The starting design was a 64-residue helical minibinder lying across a largely helical face of its target, the EKC/KEOPS complex subunit CGI121 from Agaricomycetes.

Target sequence: METFTFPQFSRERSTVHAALFTNVSNAGALRKRIIDAAGMEGEAGERERDAVNFAFIDARLITSRLHLQTAIYHAILAESQNSLRTRTVHSEVLWMLNPTNNITEALRRYGVSDKTASVIVVSMDGATSDKMAAAVTGALSPFGALDTVTDWAAVKKYHKLNGEAGIEKGGRTAVDRVVVSIVAMKNVMS

Starting binder: MLKEYTQEDFENFVNNVFEILKEPLKEELGIEIGSKKFKKFKKKFKDDAPFLKDLEMFEKRRKQ

A model of the two together, with the target as the first chain:
């Protein structure tokens, strides 16, 4: 499990935990639960929203720790300034990762699908690994597993990097540097 | 006392990321404001590339 520290934010947002799960077997049920929780009324609805109150990210689209950290920082900053483009700080991480303004596209690409087998769970409110593991059925893995999990072809496709000479020369390192910079620059002047 | 975050704080964060990575948009893709590569890359996104718009605005602000 990774810890990101942002001392410039409030206490609730100054320590962020991220856990990588591999061999995930409940992605379809998890996706349905997230969707259902958003529309569920009453105390049962509040309990369901609390139970899935994380960012759930398709780990195949994360290239490095810094890539994820940069998107998290942006989402929290947007929340602190009341400038979220999406409904929650969690969905905002997904939006920050995608190179376009299209919210539906970002959620579709970076969110959990029925076939997702590797998921990064991000907690921004101090939730324990036990609470994360209650939501996701899979193997808790070190972030070094991204070396084999990341779908570099999909990352290049979504960022329009195919055919770029610098990318062909620099390989995975160049891709990572570029996508981190795209996230860092996104919405900086809004 | 709670720290107040400003646009300057966000710009400093972006600059630090770029300093660590040594300007990857420029170095890896040749993307500079006004260049053919900038225009070509923007077209690849069908003009839906907010990071390029923000790069342009950010660089103008830094030069002021």
């Amino acid at each position: 499990m990774e810890t990101f520290t942002f001392p410039q934010f409030s206490r609730e947002r100054s320590t962020v935990h991220a856990a990588l799960f591999t061999n995930v077997s409940n992605a379809g049920a998890l996706r349905k639960r997230i969707i259902d929780a958003a529309g569920m009324e009453g105390e049962a609805g509040e309990r369901e929203r609390d139970a899935v109150n994380f960012a759930f990210i398709d780990a195949r689209l994360i290239t490095s720790r810094l890539h994820l950290q940069t998107a998290i920082y942006h989402a929290i900053l947007a929340e602190s300034q009341n400038s979220l483009r999406t409904r929650t700080v969690h969905s905002e991480v997904l939006w920050m990762l995608n190179p376009t303004n299209n919210i539906t596209e970002a959620l579709r690409r970076y969110g959990v699908s029925d076939k997702t087998a590797s998921v990064i769970v991000v907690s921004m409110d101090g939730a324990t690994s036990d609470k994360m593991a209650a939501a996701v059925t899979g193997a808790l893995s070190p972030f070094g597993a991204l070396d084999t999990v990341t779908d570099w072809a999909a990352v290049k496709k979504y960022h329009k990097l195919n055919g770029e000479a610098g990318i062909e020369k620099g390989g995975r390192t160049a891709v990572d540097r570029v996508v981190v910079s795209i996230v860092a620059m996104k919405n900086v002047m809004s | 006392m709670l720290k107040e975050y400003t646009q300057e704080d966000f710009e400093n964060f972006v600059n630090n990321v770029f300093e660590i990575l040594k300007e990857p948009l420029k170095e890896e893709l040749g993307i500079e404001i006004g260049s053919k590569k900038f225009k070509k890359f923007k077209k690849k996104f069908k003009d839906d590339a907010p990071f390029l718009k923000d790069l342009e605005m950010f660089e103008k602000r830094r030069k002021q």

Binder Phe18, Phe51 and Leu55 gathered around target Met185, while binder Phe41 and Phe45 lay against the loop carrying target Lys160. Salt bridges reached target Glu164 and Arg177, and the binder's fourth helix ran beside target Met189. All structures and outcomes here were computed, with nothing measured at the bench. Mutations are always in the binder, and target residues are marked as such.

Round 1 made Asp54Ala+Phe58Trp in helix 4. Both original residues touched target Met189, and Asp54 hydrogen-bonded to the target backbone there and at Asn187. Once mutated, the binder was predicted to grip far more loosely than the start. It had no reliable placement, so lost hydrogen bonds and crowding by tryptophan are both only possible explanations.

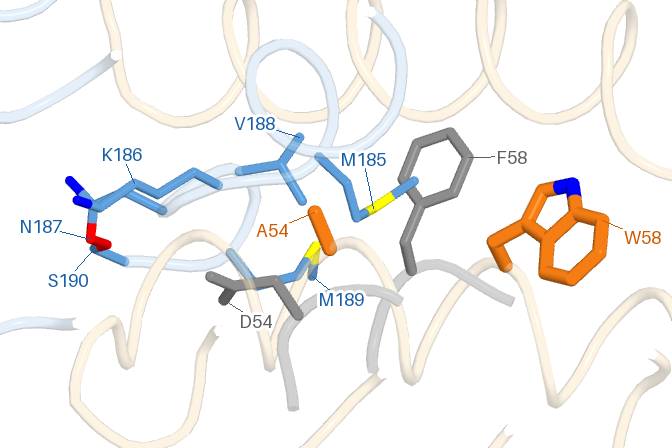
Asp54Ala+Phe58Trp overlaid on the earlier pose near target Asn187 and Met189, with old side chains gray, new ones orange and target residues blue. Each close-up shows one of several predicted models, with close polar atoms joined by dashes; only those that persist from model to model count as bonds in the text.

Round 2 tried Phe13Leu+Asp48His. Phe13 in helix 1 met target Tyr73, while loop residue Asp48 touched target Thr100 and hydrogen-bonded to the backbone of target Asn101. Predicted binding went down sharply. No clear pose emerged, and losing either the aromatic contact or the loop's hydrogen bond could have been responsible.

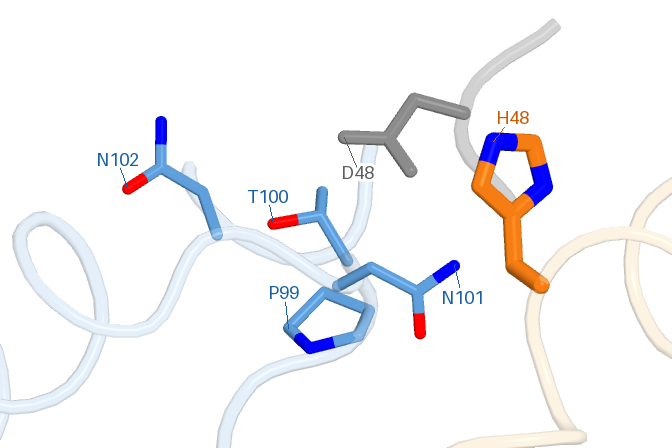
Asp48His overlaid on the earlier pose beside target Thr100 and Asn101.

Round 3 modeled Phe41Glu, replacing the helix 3 ring that rested on target Lys160 and Leu161. It appeared to impair binding severely, leaving the placement uncertain. A carboxylate is probably a poor substitute for a ring covering leucine and the hydrocarbon stem of lysine, even with a positive charge nearby.

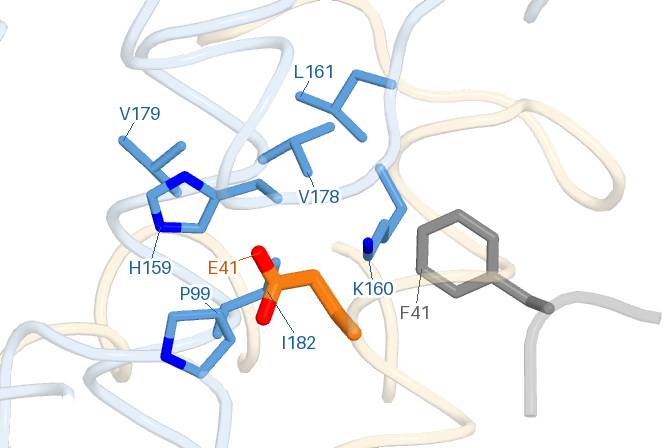
Phe41Glu overlaid on the earlier pose near target Lys160 and Leu161.

Round 4 combined Leu25Gly+Met57His. Leu25 in helix 2 only grazed target Val178 and Ile182, and Met57 leaned on target Met189. The change seemed to hurt predicted binding badly. There was no trustworthy pose to inspect, but glycine may have destabilized the helix, and a cost from histidine cannot be excluded.

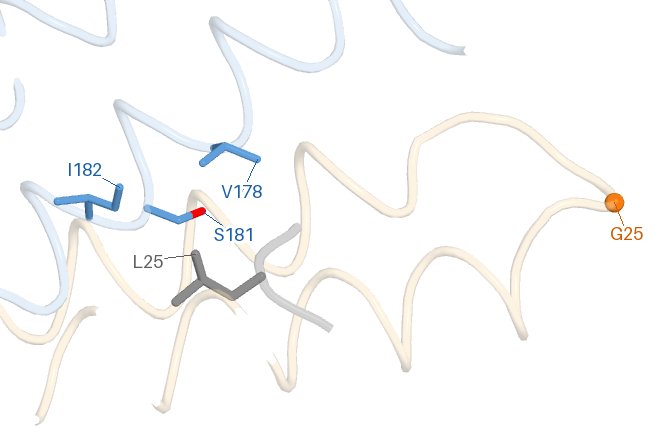
Leu25Gly overlaid on the earlier pose near target Val178 and Ile182.

Round 5 made Lys37Gly+Lys44His in helix 3. Both lysines formed salt bridges with target Glu164, and Lys44 also hydrogen-bonded to the backbone of target Lys160. In this variant, the computed association was far weaker. The binder found no definite position, plausibly because it lost charge pairing, helix stability or both.

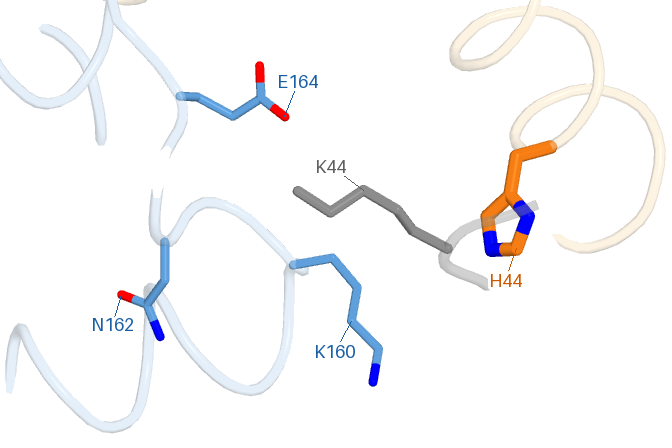
Lys44His overlaid on the earlier pose beside target Lys160 and Glu164.

Round 6 tried Tyr5Arg+Phe45Asp. Tyr5, in the opening loop, touched target Gln8, Phe9 and Leu77, while Phe45 sat among target Pro99, Thr100, His159 and Lys160. With these mutations, the expected grip was much looser, and the start remained the working design. The pose was unresolved, and either swap of a ring for a charge could have spoiled the packing.

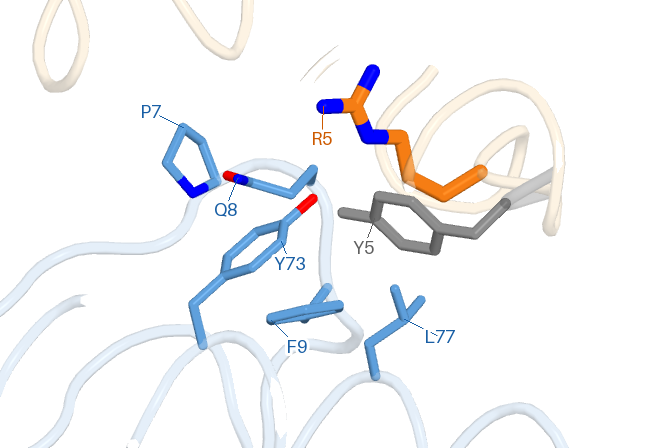
Tyr5Arg with target Gln8, Phe9 and Leu77.

Round 7 made Val17Pro in helix 2, where valine touched target Ala184. Predicted binding went up greatly, and this became the working design. The pose shifted: Pro17 met target Met185 and Val188, Tyr5 moved from target Leu77 to target Leu66, and Phe10 gained target Phe6. Proline restricts the backbone and often suits the start of a helix, so it may have set the first two helices at a better angle.

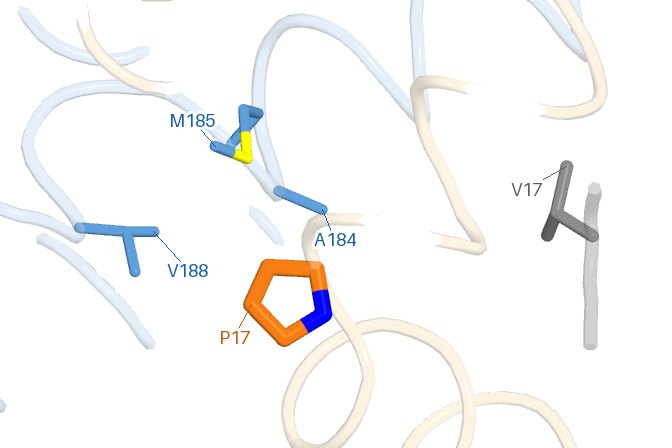
Val17Pro near target Ala184, Met185 and Val188, with the old binder overlaid on the new pose.

Round 8 modeled Leu2Val+Phe45Gln. Leu2, near the binder's N-terminus, touched target Ser64 and Phe143, and Phe45 contacted target Pro99, His159 and Lys160. The pair appeared to impair binding heavily and gave no dependable pose. Together with round 6, this suggests that position 45 prefers a nonpolar ring, although it was never changed alone.

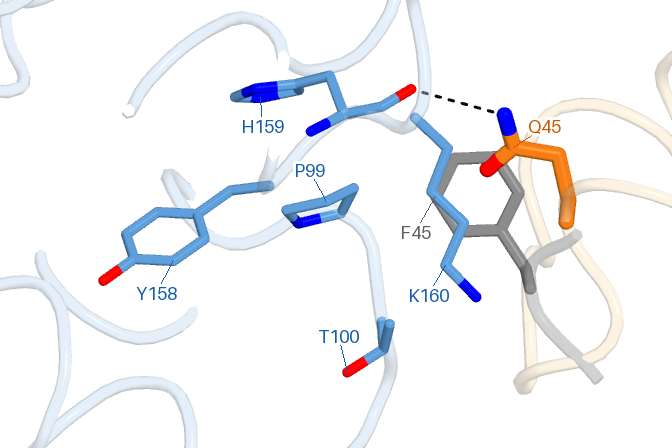
Phe45Gln with target Pro99, His159 and Lys160.

Round 9 tried Tyr5Leu+Val14Met, at residues touching target Leu66 and Tyr73 respectively. The change seemed to do almost nothing to predicted binding and was not kept. Leu5 still met target Leu66, while Met14 extended from helix 1 to target Thr70, His74 and Ala184 as well as Tyr73. The wider reach brought no net gain, perhaps because contacts were lost elsewhere, including Phe13 with target Leu66.

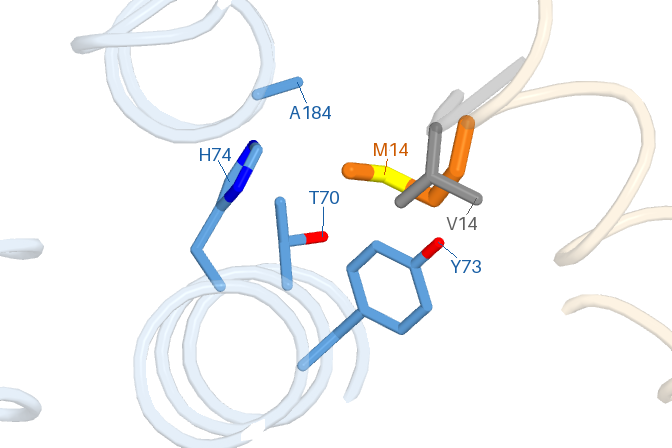
Val14Met among target Thr70, Tyr73, His74 and Ala184.

Round 10 made Glu23Asp+Lys37Tyr. Glu23 in helix 2 just brushed target Arg177, and Lys37 now had only marginal contact with target Glu164. In this variant, the modeled association was far weaker, with no settled placement. Such light contacts do not explain the drop, though helix stability or longer-range electrostatics might.

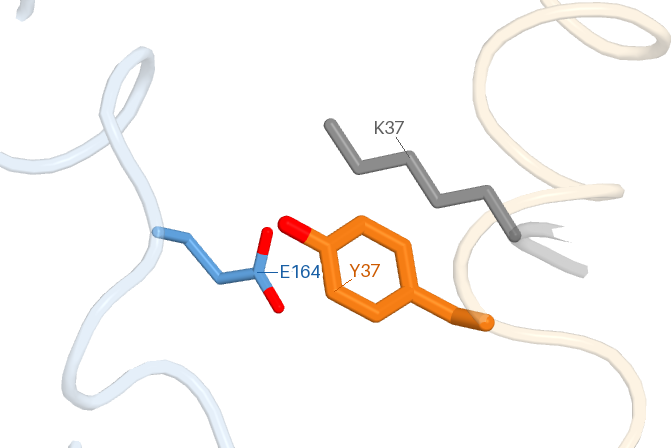
Lys37Tyr overlaid on the earlier pose near target Glu164.

Round 11 combined Tyr5Thr+Phe51Val. Tyr5 lay against target Leu66, and Phe51 in helix 4 nestled among target Pro99, Ile182 and Met185. Once both were replaced, the binder was predicted to hold far more loosely. Thr5 kept its partner, but Val51 made no lasting target contact, and Phe10 and Phe13 left target Leu66. Valine was probably too short to fill the hydrophobic site, though threonine may share the blame.

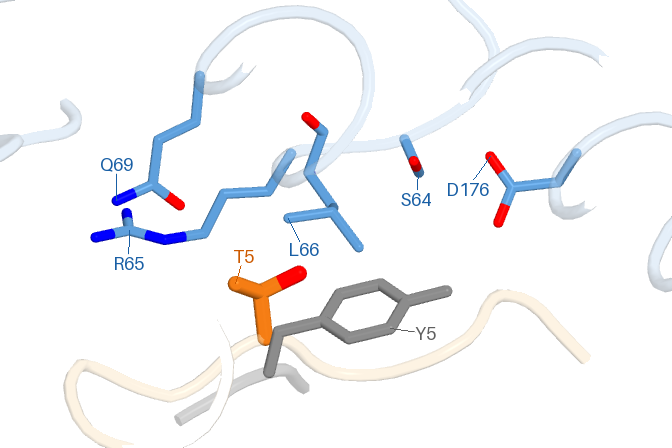
Tyr5Thr with target Arg65, Leu66 and Gln69.

Round 12 tested Phe41Val, again replacing the ring against target Lys160 and Leu161. Computed binding went down. Val41 had no consistent contact with the target. Since both glutamate and valine fared worse than phenylalanine, this position seems to need reach as well as nonpolar character.

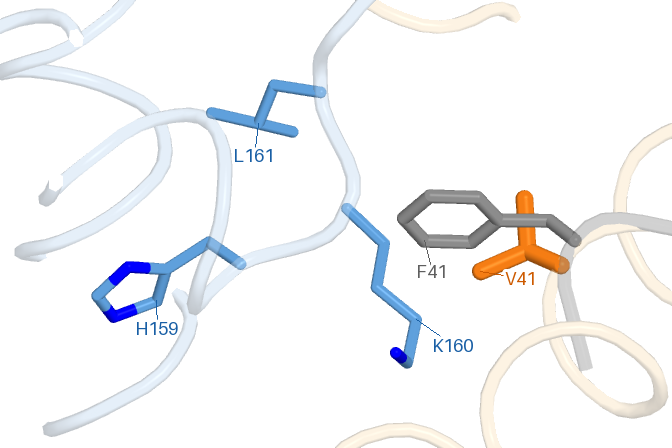
Phe41Val beside target His159, Lys160 and Leu161.

Round 13 modeled Asp54Lys+Met57Gln. Asp54 touched target Met185 and hydrogen-bonded to the target backbone from Asn187 to Met189, and both original residues contacted target Met189. The pair appeared to enhance binding and joined Pro17 in the working design. Lys54 touched target Met185 and bonded to the backbone of target Val188, Gln57 made no persistent contact, and Phe58 gained target Val188. Lysine may suit the backbone carbonyls near the target's C-terminus, but its contribution was not isolated.

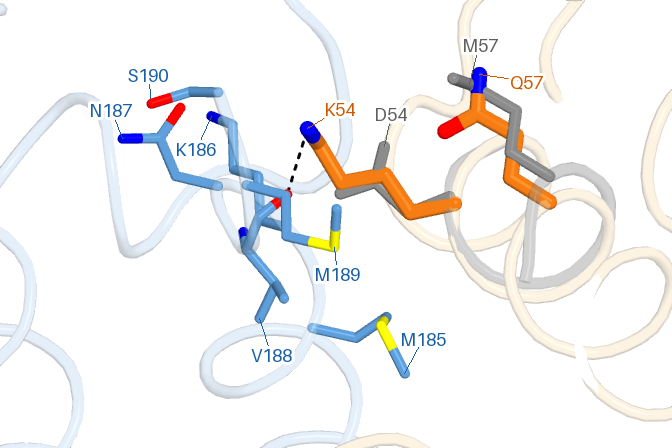
Asp54Lys+Met57Gln along target Met185 through Ser190.

Round 14 tried Leu2Lys+Lys54Glu. Leu2 now rested on target Thr173, while Lys54 held the backbone of target Val188. The change seemed to hurt predicted binding. Lys2 only skimmed target Asp147, and Glu54 touched target Met189 without the hydrogen bond. Glutamate cannot donate to a carbonyl as lysine can, which may account for part of the loss.

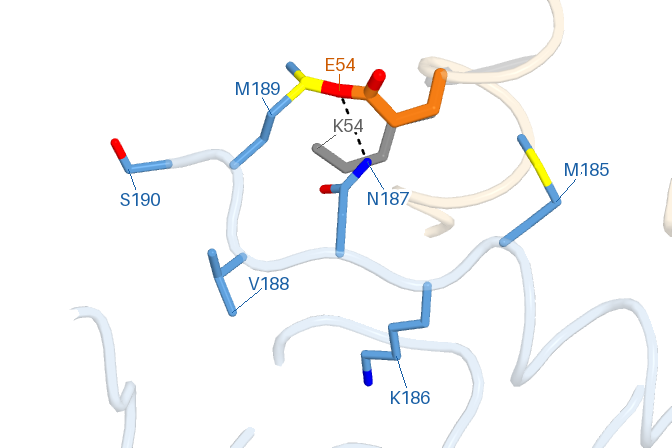
Lys54Glu near target Met185, Val188 and Met189.

Round 15 made Lys54Glu+Arg61Glu, changing that same lysine and a helix 4 arginine that then had no regular target partner. In this variant, the predicted association was far weaker than in the working design. Glu54 again met target Met189, Glu61 stayed unengaged, and Phe58 lost target Met185 and Val188. Added negative charge may have disfavored this helix's position beside the end of the target chain.

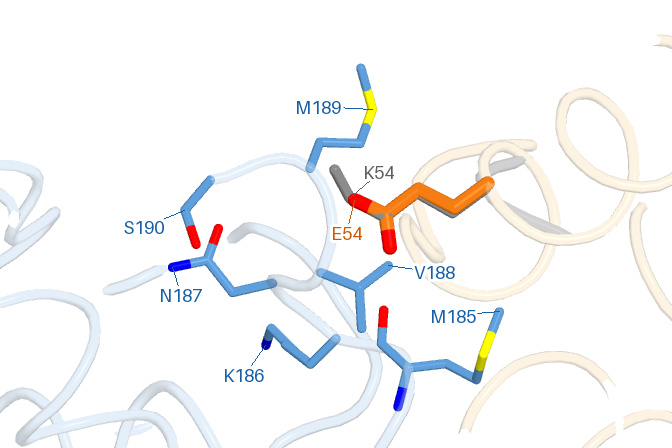
Lys54Glu alongside target Met185 through Ser190.

Round 16 combined Leu2Val+Pro24Val. Leu2 touched target Thr173, and Pro24 in helix 2 faced target Arg177, Val178 and Ser181. With both mutations, the binder was expected to grip far more tightly, and it became the working design. Val24 kept the same neighbors, Val2 lightly brushed target Arg65, and Tyr5 gained hydrogen bonds to target Arg65 and Gln69. Removing a proline inside a helix restores a backbone hydrogen-bond donor and may have improved the helix's shape, though Val2 could also have contributed.

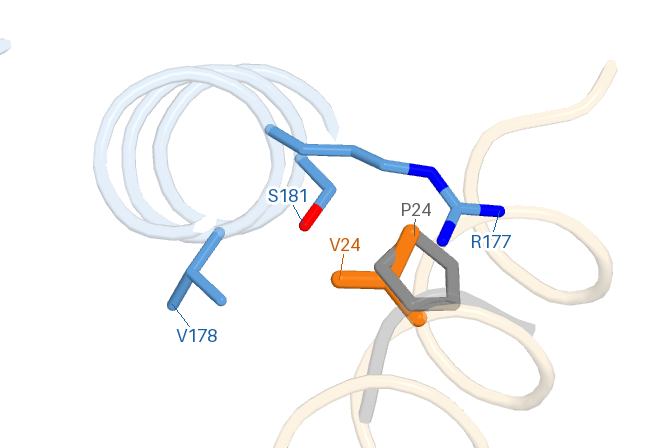
Pro24Val against target Arg177, Val178 and Ser181.

Round 17 tried Glu28Asp+Asp48Asn. Glu28 in helix 2 formed a salt bridge with target Arg177 and lay against target Ala174 and Val178, while Asp48 hydrogen-bonded to both the backbone and side chain of target Asn101. Predicted binding fell steeply. Asp28 kept the salt bridge but lost target Val178, and Asn48 touched target Pro99 and Thr100 without the former hydrogen bonds. Tyr5 also lost its bonds to target Arg65 and Gln69. Both swaps look conservative, but length at 28 or charge at 48 apparently mattered.

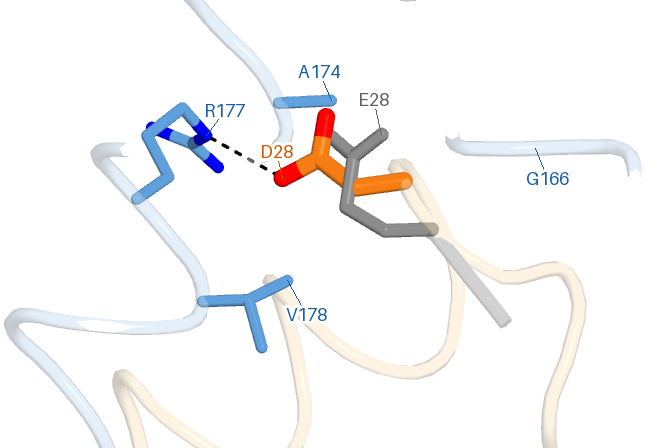
Glu28Asp with target Ala174, Arg177 and Val178.

Round 18 modeled Pro50Lys at the start of helix 4, where proline fitted against target Thr100, Asn101 and Lys186. It appeared to impair binding. Lys50 retained only target Asn101, and the distant Tyr5 again lost target Arg65 and Gln69. The compact ring probably both filled this spot and organized the beginning of the helix.

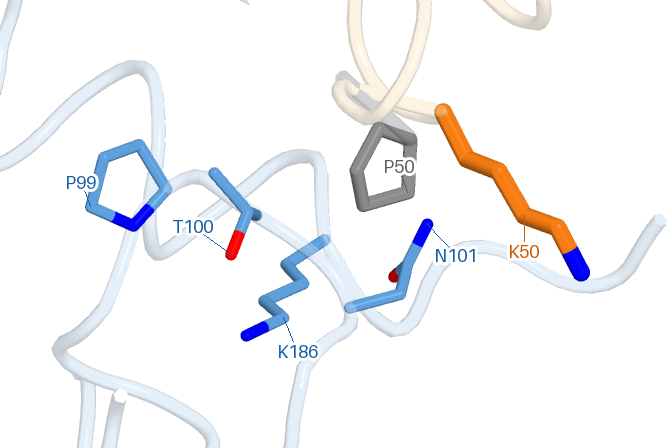
Pro50Lys near target Thr100, Asn101 and Lys186.

The best design overall came from round 16 and carried Leu2Val+Val17Pro+Pro24Val+Asp54Lys+Met57Gln. It was predicted to bind far better than the start, with a confidently modeled interface.

Final binder: MVKEYTQEDFENFVNNPFEILKEVLKEELGIEIGSKKFKKFKKKFKDDAPFLKKLEQFEKRRKQ

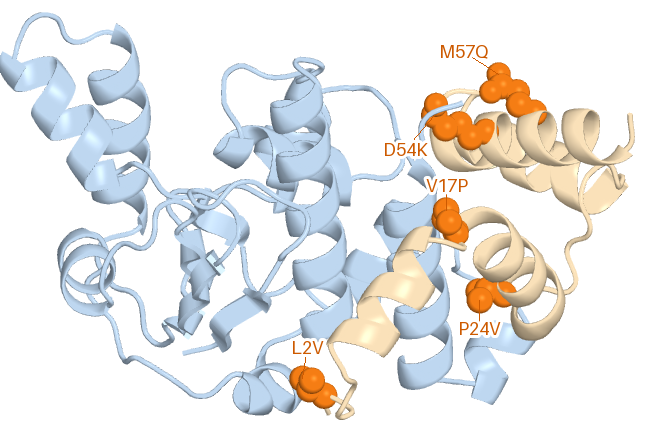
The final complex, with the target pale blue, the binder pale orange and side chains that differ from the start shown as orange spheres.

For this target, the predictions favor broad hydrophobic coverage. Binder Pro17, Phe18, Leu21, Phe51 and Phe58 surrounded target Met185, binder Phe10 and Phe13 covered target Leu66 and Thr70, and binder Phe41 and Phe45 lay against the target's Lys160 region. Large nonpolar rings look preferable at 41, 45 and 51, with the cleanest evidence at 41. Around them, the favored polar residues are Glu28 facing target Arg177, Lys44 facing target Glu164, Asp48 bonding to target Asn101 and Lys54 reaching the backbone of target Val188, although these were only varied in pairs.

The predictions also favor proline at binder positions 17 and 50, but probably valine at 24, inside the helix. They argue against small or polar replacements for those three rings and, more tentatively, against glycine within helices and extra negative charge along helix 4.